Client: What is the target, and where does the binder sit on it?

Consultant: It is an IS110 family transposase from Rhodococcus, possibly just one domain of it. The binder, a nanobody, sits on a patch of helices, loops and a short stretch of strand. All structures and outcomes here come from computation, not from measurement.

Client: These are the sequences, with the nanobody numbered sequentially rather than by an antibody scheme.

Target: MVENVWVGIDIGRHAHHAAAVDDSGAVLWSRRIRNDQAEIERLLERVADVESVVWAIDMTAPESSLLRGVLHSHHQQVRYVPGRAVHSMTGAFAGEGKTDARDAVVIAQTARLRSDLARVSIPDDVAIALEGL

Starting binder: QVQLQESGGGLVQPGGSLRLSCAASGSTSFIGRMGWYRQVPGKERELVATIRRSGRTDFADSARGRFTISRGNAKNTVYLQMNNLKPEDTAVYYCWSRAAGNRYAGTWGQGTQVTVSS

Predicted structure:
């Protein structure tokens, strides 16, 4: 039984790439999703039986607002992984595949290994909207 | 906020059956594990049964074989079928639920009394 999962999400304007890792850092799955509510909720179903899930995102800009809103509405734990943290971890987690898929894994591994990452605050949708002005 | 409403409690004779129901409302679109606990006055609340969103179930030893737990298609309702009831099953039964993926986001119902006596 998998007790803890970190889902790293490489944020894009029209789509995201999500990757999940377990306690050992093994990649459980990796997939691209469109930036819409049904796709995000399908992603939640993939981890529905996990006891603790931490979602890690690489930006809080408007492109992530729907993802953050949906995750917040479902009481999910979300952390921000700044680009400098992704960059410093990239050499430690050599991966195959597309850059977005690799980056999603690095984001997940970073969240798994670092306890000092900022929580994404409530009310993020208001803050994101204001930043997009 | 998720709010839980139990129903189906009552008085039943030994060997009888009851079906408890619990419906979640509010922010309900992604409830994870749901279940039932019970409490006898003066004792700690104890597990009876839980069911995961996938349908996987867990039972306390005292309930195994006599009780079944099931979940509605929308995943926001849970049912406890209690058969062959005994006086020691007398308790307040509480519905419990937790948001999927967040072990700290649990909530309790108000409880429903089950009384098994002659």
């Amino acid at each position: 039984m998998v007790e803890n999962v970190w889902v790293g999400i490489d944020i894009g304007r029209h789509a995201h790439h999500a990757a999940a890792v377990d306690d050992s850092g093994a990649v459980l799955w990796s997939r691209r999703i469109r930036n819409d509510q049904a796709e995000i909720e399908r992603l939640l179903e993939r981890v529905a039986d996990v006891e603790s899930v931490v979602w890690a995102i690489d930006m809080t800009a408007p492109e992530s607002s729907l993802l953050r809103g949906v995750l917040h509405s479902h009481h999910q734990q979300v952390r921000y992984v700044p680009g400098r943290a992704v960059h410093s971890m990239t050499g430690a987690f050599a991966g195959e595949g597309k850059t977005d898929a690799r980056d999603a894994v690095v984001i997940a591994q970073t969240a798994r290994l670092r306890s000092d990452l900022a929580r994404v605050s409530i009310p993020d949708d208001v803050a994101i909207a204001l930043e997009g002005l | 906020q998720v709010q839980l409403q139990e129903s189906g409690g009552g008085l039943v004779q030994p060997g009888g059956s009851l079906r408890l129901s619990c419906a979640a409302s509010g922010s309900t679109s992604f409830i994870g594990r749901m279940g039932w606990y019970r409490q006898v006055p003066g004792k700690e609340r104890e597990l009876v049964a839980t069911i995961r969103r996938s349908g996987r179930t867990d039972f306390a030893d005292s309930a195994r074989g006599r009780f079944t737990i099931s979940r509605g298609n929308a995943k926001n309702t849970v049912y406890l079928q209690m058969n062959n009831l005994k006086p020691e099953d007398t308790a307040v039964y509480y519905c419990w639920s937790r948001a999927a993926g967040n072990r700290y986001a649990g909530t309790w119902g108000q409880g429903t009394q089950v009384t098994v006596s002659s």

How would binding shift if the binder took on Arg56Ser?

Consultant: It would probably not shift. In the binder's CDR2, Arg56 rests against the target's Met1, while serine makes no lasting contact. That contact seems dispensable, and the starting design stays.

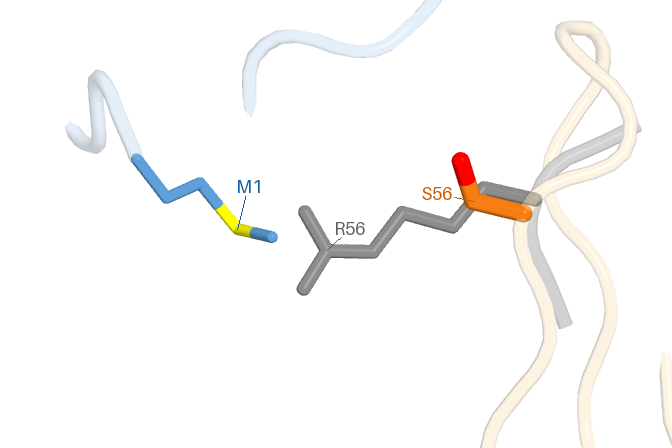
Arg56Ser near the target's Met1, with the old side chain gray, the new one orange and target residues blue. These views use one predicted model apiece and draw its polar contacts as dashes; the discussion ignores those that don't recur across predictions.

Client: Does Asn102Thr damage the interface?

Consultant: Yes, predicted binding suffers badly. Asn102, in CDR3, hydrogen-bonds to the backbone of the target's His75 and lies against its Gln77. With threonine, the model cannot place the binder reliably. Threonine is polar too, but shorter and branched, so it may not reproduce the amide's bond.

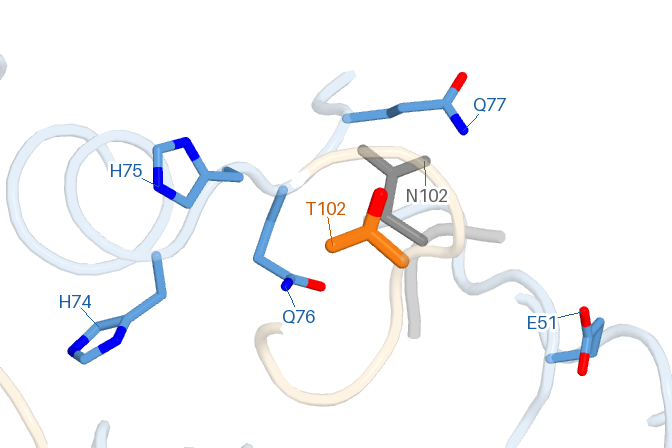
Asn102Thr with the target's His75, Gln76 and Gln77.

Client: In which direction does Ser27Ala shift affinity?

Consultant: Neither; affinity is likely unchanged. At this CDR1 position, neither residue keeps in touch with the target, so the hydroxyl appears to add nothing. The mutation is not kept.

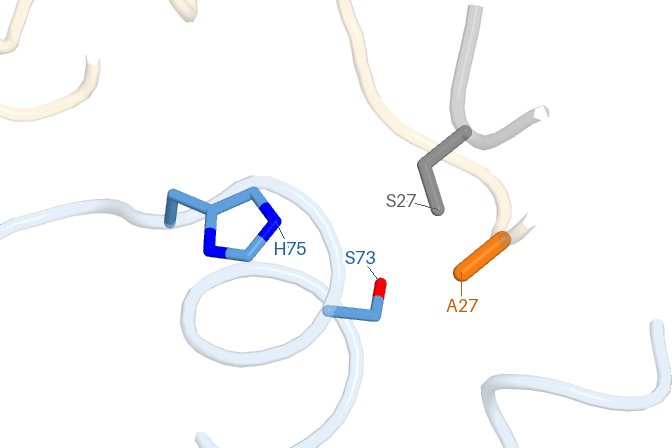
Ser27Ala with the target's Ser73 and His75.

Client: Does Phe30Asp leave binding better or worse than in the best design so far?

Consultant: Far worse, by prediction. Phe30, in CDR1, presses against the target's Leu44, Glu45 and His74, all in helices. Aspartate yields no dependable docking. It plausibly strips away nonpolar contact while putting a negative charge beside the target's Glu45.

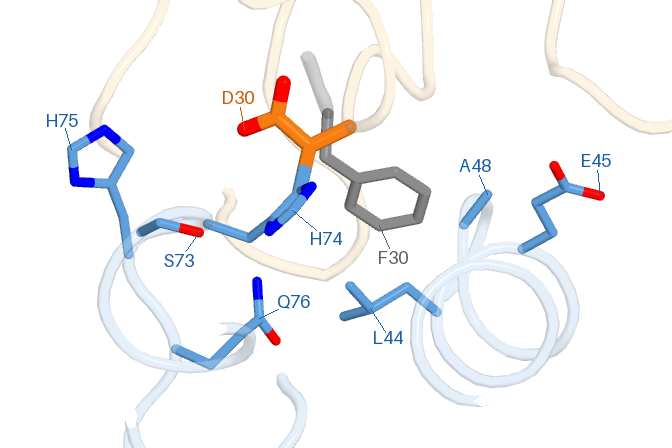
Phe30Asp with the target's Leu44, Glu45 and His74.

Client: Is Phe30Leu an improvement?

Consultant: Yes, a predicted improvement. Leucine still nestles against the target's Leu44 and Glu45, and a hydrogen bond from its backbone to His74 replaces the ring's packing there. The binder's Arg103 also gains packing against the target's Glu51. A smaller nonpolar side chain may let the loop settle more closely. This becomes the best design so far.

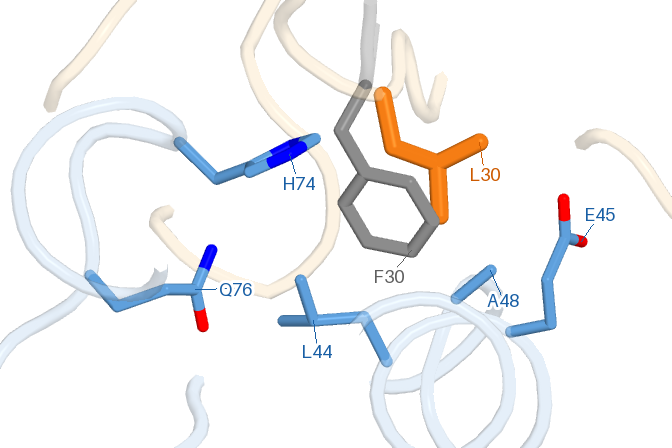
Phe30Leu with the target's Leu44, Glu45 and His74.

Client: Which way does affinity move with Arg56Lys?

Consultant: Nowhere; the computed affinity stays put. Lysine leans on the target's Met1 just as arginine does. Since serine is also tolerated, this position seems to matter little. Arg56 stays.

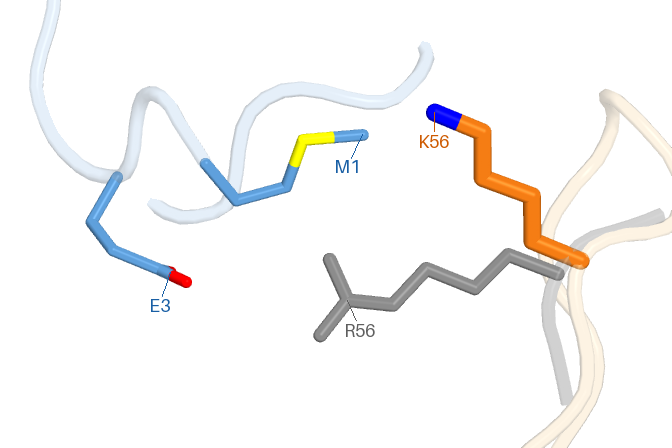
Arg56Lys with the target's Met1 and Glu3.

Client: How would binding shift with Arg52Lys and Gly101Leu together?

Consultant: It would likely weaken sharply. In CDR2, Arg52 forms a salt bridge with the target's Glu51, lies against Asp49 and hydrogen-bonds to that residue's backbone. In CDR3, Gly101 pairs backbone to backbone with the target's Val53. The double mutant has no credible placement. Lysine may miss arginine's bonds, or leucine may crowd the pairing; the blame cannot be assigned.

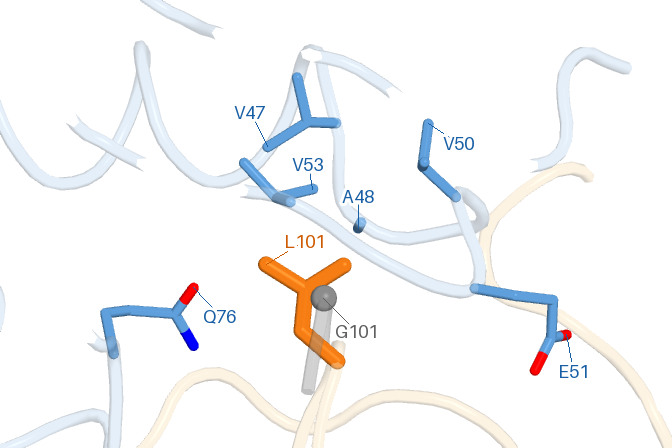
Gly101Leu with the target's Ala48, Glu51 and Val53.

Client: Does Ala99Gln harm the interface?

Consultant: Yes, binding likely suffers. Alanine and glutamine at this CDR3 position both touch the target's His75, so the contacts don't explain the loss. The longer, polar side chain may simply be harder to accommodate.

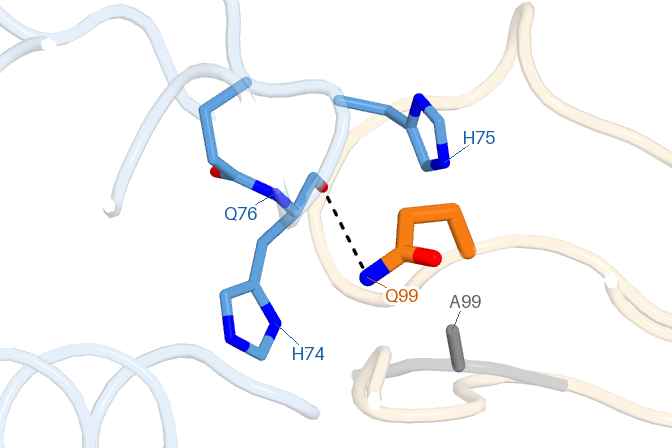
Ala99Gln with the target's His74, His75 and Gln76.

Client: In which direction does Ser54His shift affinity?

Consultant: Neither; affinity is likely about the same. Ser54, in CDR2, hydrogen-bonds to the target's Asp49 through both backbone and side chain. Histidine keeps the backbone bond and trades the other for packing. Elsewhere, the binder's Arg98 and Gly101 gain bonds to the backbones of the target's Val50 and Ala48, respectively. The changes may offset each other, and Ser54 stays.

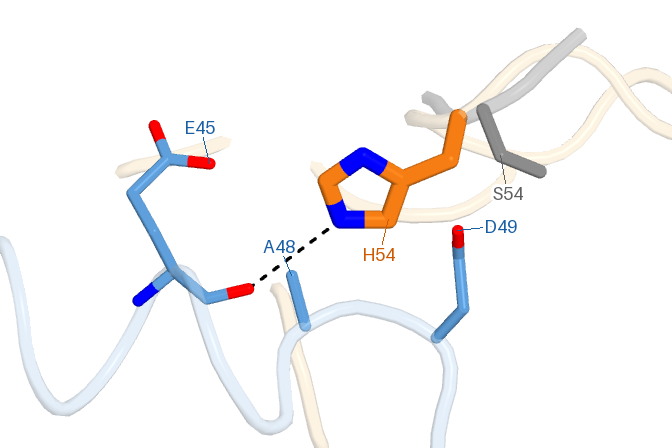
Ser54His with the target's Ala48 and Asp49, the old binder laid onto the new pose.

Client: Do Thr28His and Leu30Asp together leave binding better or worse?

Consultant: Much worse, in the model. In CDR1, Thr28 only grazes the target's His74, while Leu30 provides the packing against Leu44 and Glu45. With both mutations, the binder's position becomes uncertain. Aspartate at 30 is harmful on its own in the starting design, so it could account for this, leaving the effect of His28 unknown.

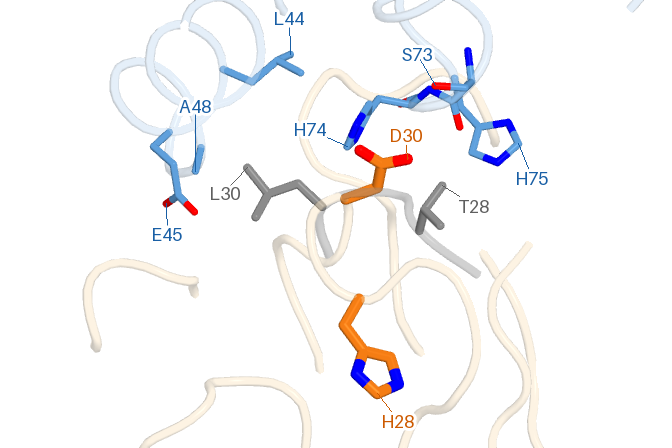
Thr28His and Leu30Asp, laid onto the earlier design's pose, with the target's Leu44, Glu45 and His74.

Client: Is Leu30Met an improvement over the best design so far?

Consultant: Yes, it is predicted to bind better. Methionine preserves the packing against the target's Leu44 and Glu45 and the backbone bond to His74, and the binder's Arg53 now also lies against Glu45. The contacts at 30 itself don't explain the gain, though a flexible, unbranched side chain may fit the helix surface more comfortably. Met30 is carried forward.

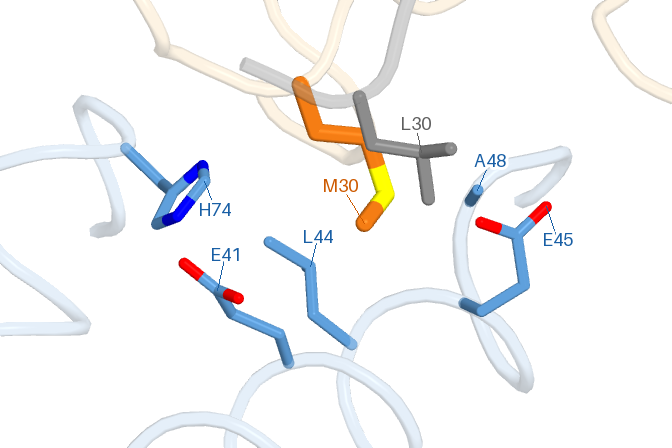
Leu30Met with the target's Glu41, Leu44, Glu45 and His74.

Client: Which way does affinity move with Asn102Leu?

Consultant: Steeply downward, by prediction. Leucine is close to asparagine in size, but its side chain cannot hydrogen-bond to the backbone of the target's His75, and no convincing complex emerges. Taken with the threonine result, this suggests that the position needs the amide's particular reach and bonding.

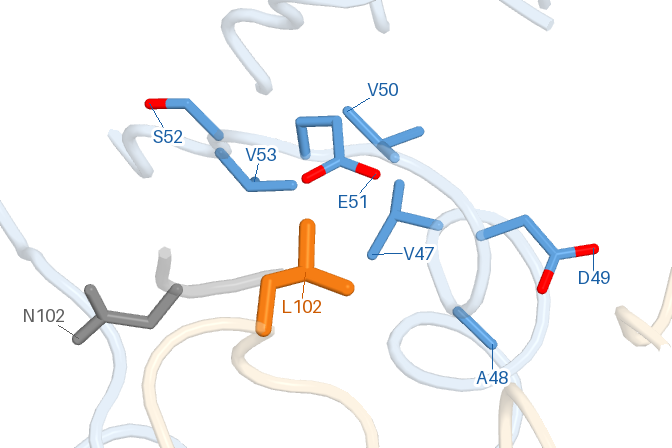
Asn102Leu with the target's residues from Val47 to Val53.

Client: How would binding shift with Arg53Lys?

Consultant: It would likely weaken a great deal. Arg53, in CDR2, lies along the target's Glu45 and forms a salt bridge with it, while its backbone bonds to Asp49. Lysine gives no trustworthy docking despite keeping the charge. Arginine's length and broad guanidinium group probably matter here.

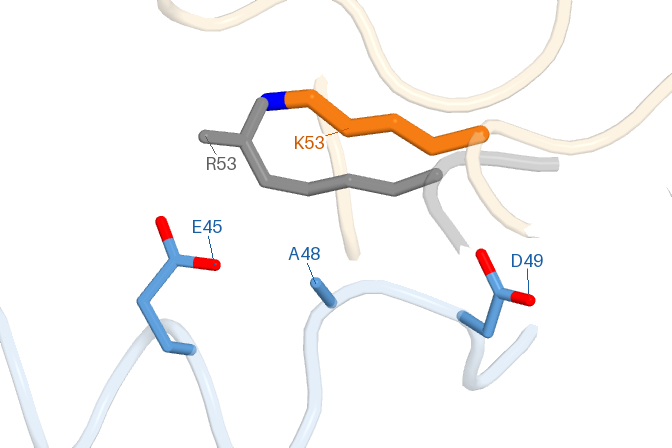
Arg53Lys with the target's Glu45, Ala48 and Asp49.

Client: Does Ala100His damage the interface?

Consultant: Yes, binding likely suffers severely. Ala100, in CDR3, tucks against the target's Ala48, and its backbone hydrogen-bonds to Gln76. With histidine, the model loses its certainty about where the binder sits. A ring probably cannot fit where a methyl group does.

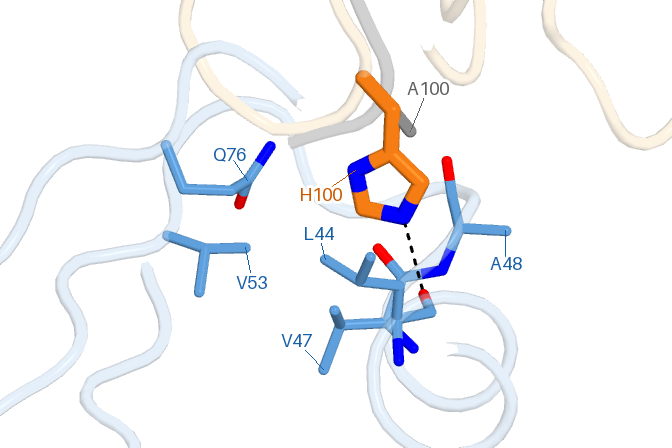
Ala100His with the target's Leu44, Ala48 and Gln76.

Client: In which direction does Arg98Asn shift affinity?

Consultant: Neither; affinity is likely unchanged. Arg98, in CDR3, forms a salt bridge with the target's Glu51, lies against it and bonds to the backbones of Val50 and Glu51. Asparagine holds none of these, so the contacts would suggest a loss. Perhaps the binder's Arg33 and Arg52, which also pair with Glu51, make it redundant. Arg98 stays.

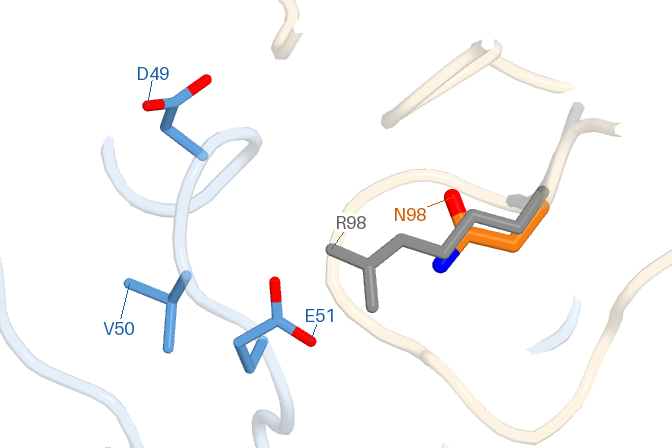
Arg98Asn with the target's Asp49, Val50 and Glu51.

Client: Does Arg53Ser leave binding better or worse?

Consultant: Far worse, according to the prediction. Serine keeps the backbone bond to the target's Asp49 and adds a side-chain bond to it, but the packing and salt bridge with Glu45 disappear. Along with the lysine result, this points to the arginine's grip on Glu45 as hard to replace.

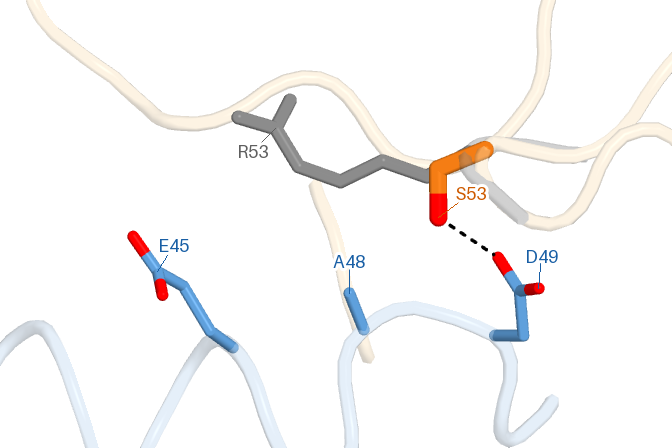
Arg53Ser with the target's Glu45, Ala48 and Asp49.

Client: Are Arg33Lys and Arg56Ser together an improvement?

Consultant: Yes, a predicted improvement, and both are kept. In CDR1, Lys33 maintains arginine's salt bridge with the target's Glu51, while Ser56 gives up the contact with Met1. The binder's Met30 now reaches the target's Glu41, Ala100 touches Leu44, and Gly101 gains a backbone bond with Ala48, suggesting a snugger seating. Arg56Ser alone is neutral in the starting design, which hints at Lys33 as the cause, but no design tests it separately.

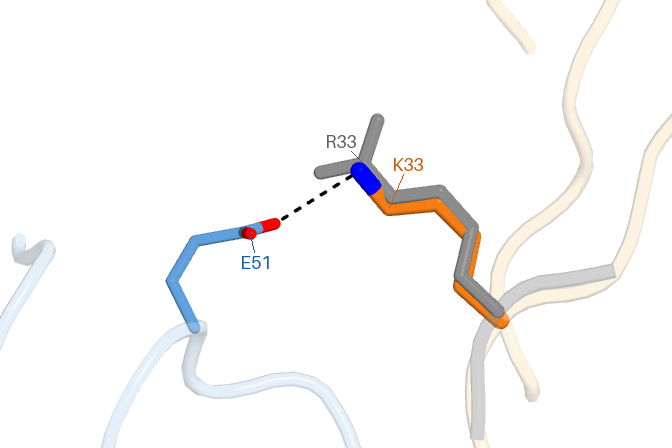
Arg33Lys with the target's Glu51.

Client: Which design comes out best overall?

Consultant: The one carrying Phe30Met, Arg33Lys and Arg56Ser. It is predicted to bind far better than the starting design, with a confidently modelled interface.

Final binder: QVQLQESGGGLVQPGGSLRLSCAASGSTSMIGKMGWYRQVPGKERELVATIRRSGSTDFADSARGRFTISRGNAKNTVYLQMNNLKPEDTAVYYCWSRAAGNRYAGTWGQGTQVTVSS

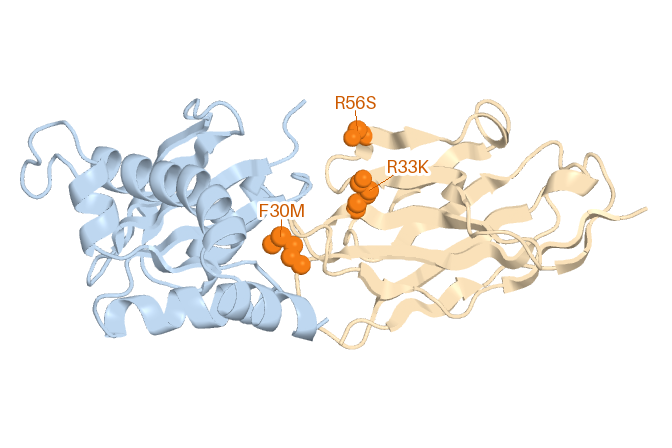
The whole final complex, with the target pale blue, the binder pale orange and the side chains that differ from the start as orange spheres.

Client: So what does this target want from a binder?

Consultant: The predictions favor a nonpolar side chain at binder position 30, against the target's Leu44 and Glu45: methionine first, then leucine, then phenylalanine. They favor arginine at 53 to hold the target's Glu45, and asparagine at 102 to bond with the backbone of its His75. In CDR3, small residues suit 99 and 100, beside the backbone pairing that Gly101 and Arg103 make with the target.

The acidic loop containing the target's Asp49 and Glu51 is met by positive charge, from the binder's Lys33, Arg52 and Arg98. Arg52 and Gly101 are prudent to keep, though they are only ever changed together. Binder positions 27, 54, 56 and 98 tolerate the replacements tried.

The predictions argue against aspartate at 30, bulk at 99 or 100, threonine or leucine at 102, and replacing Arg53, even with a residue of the same charge.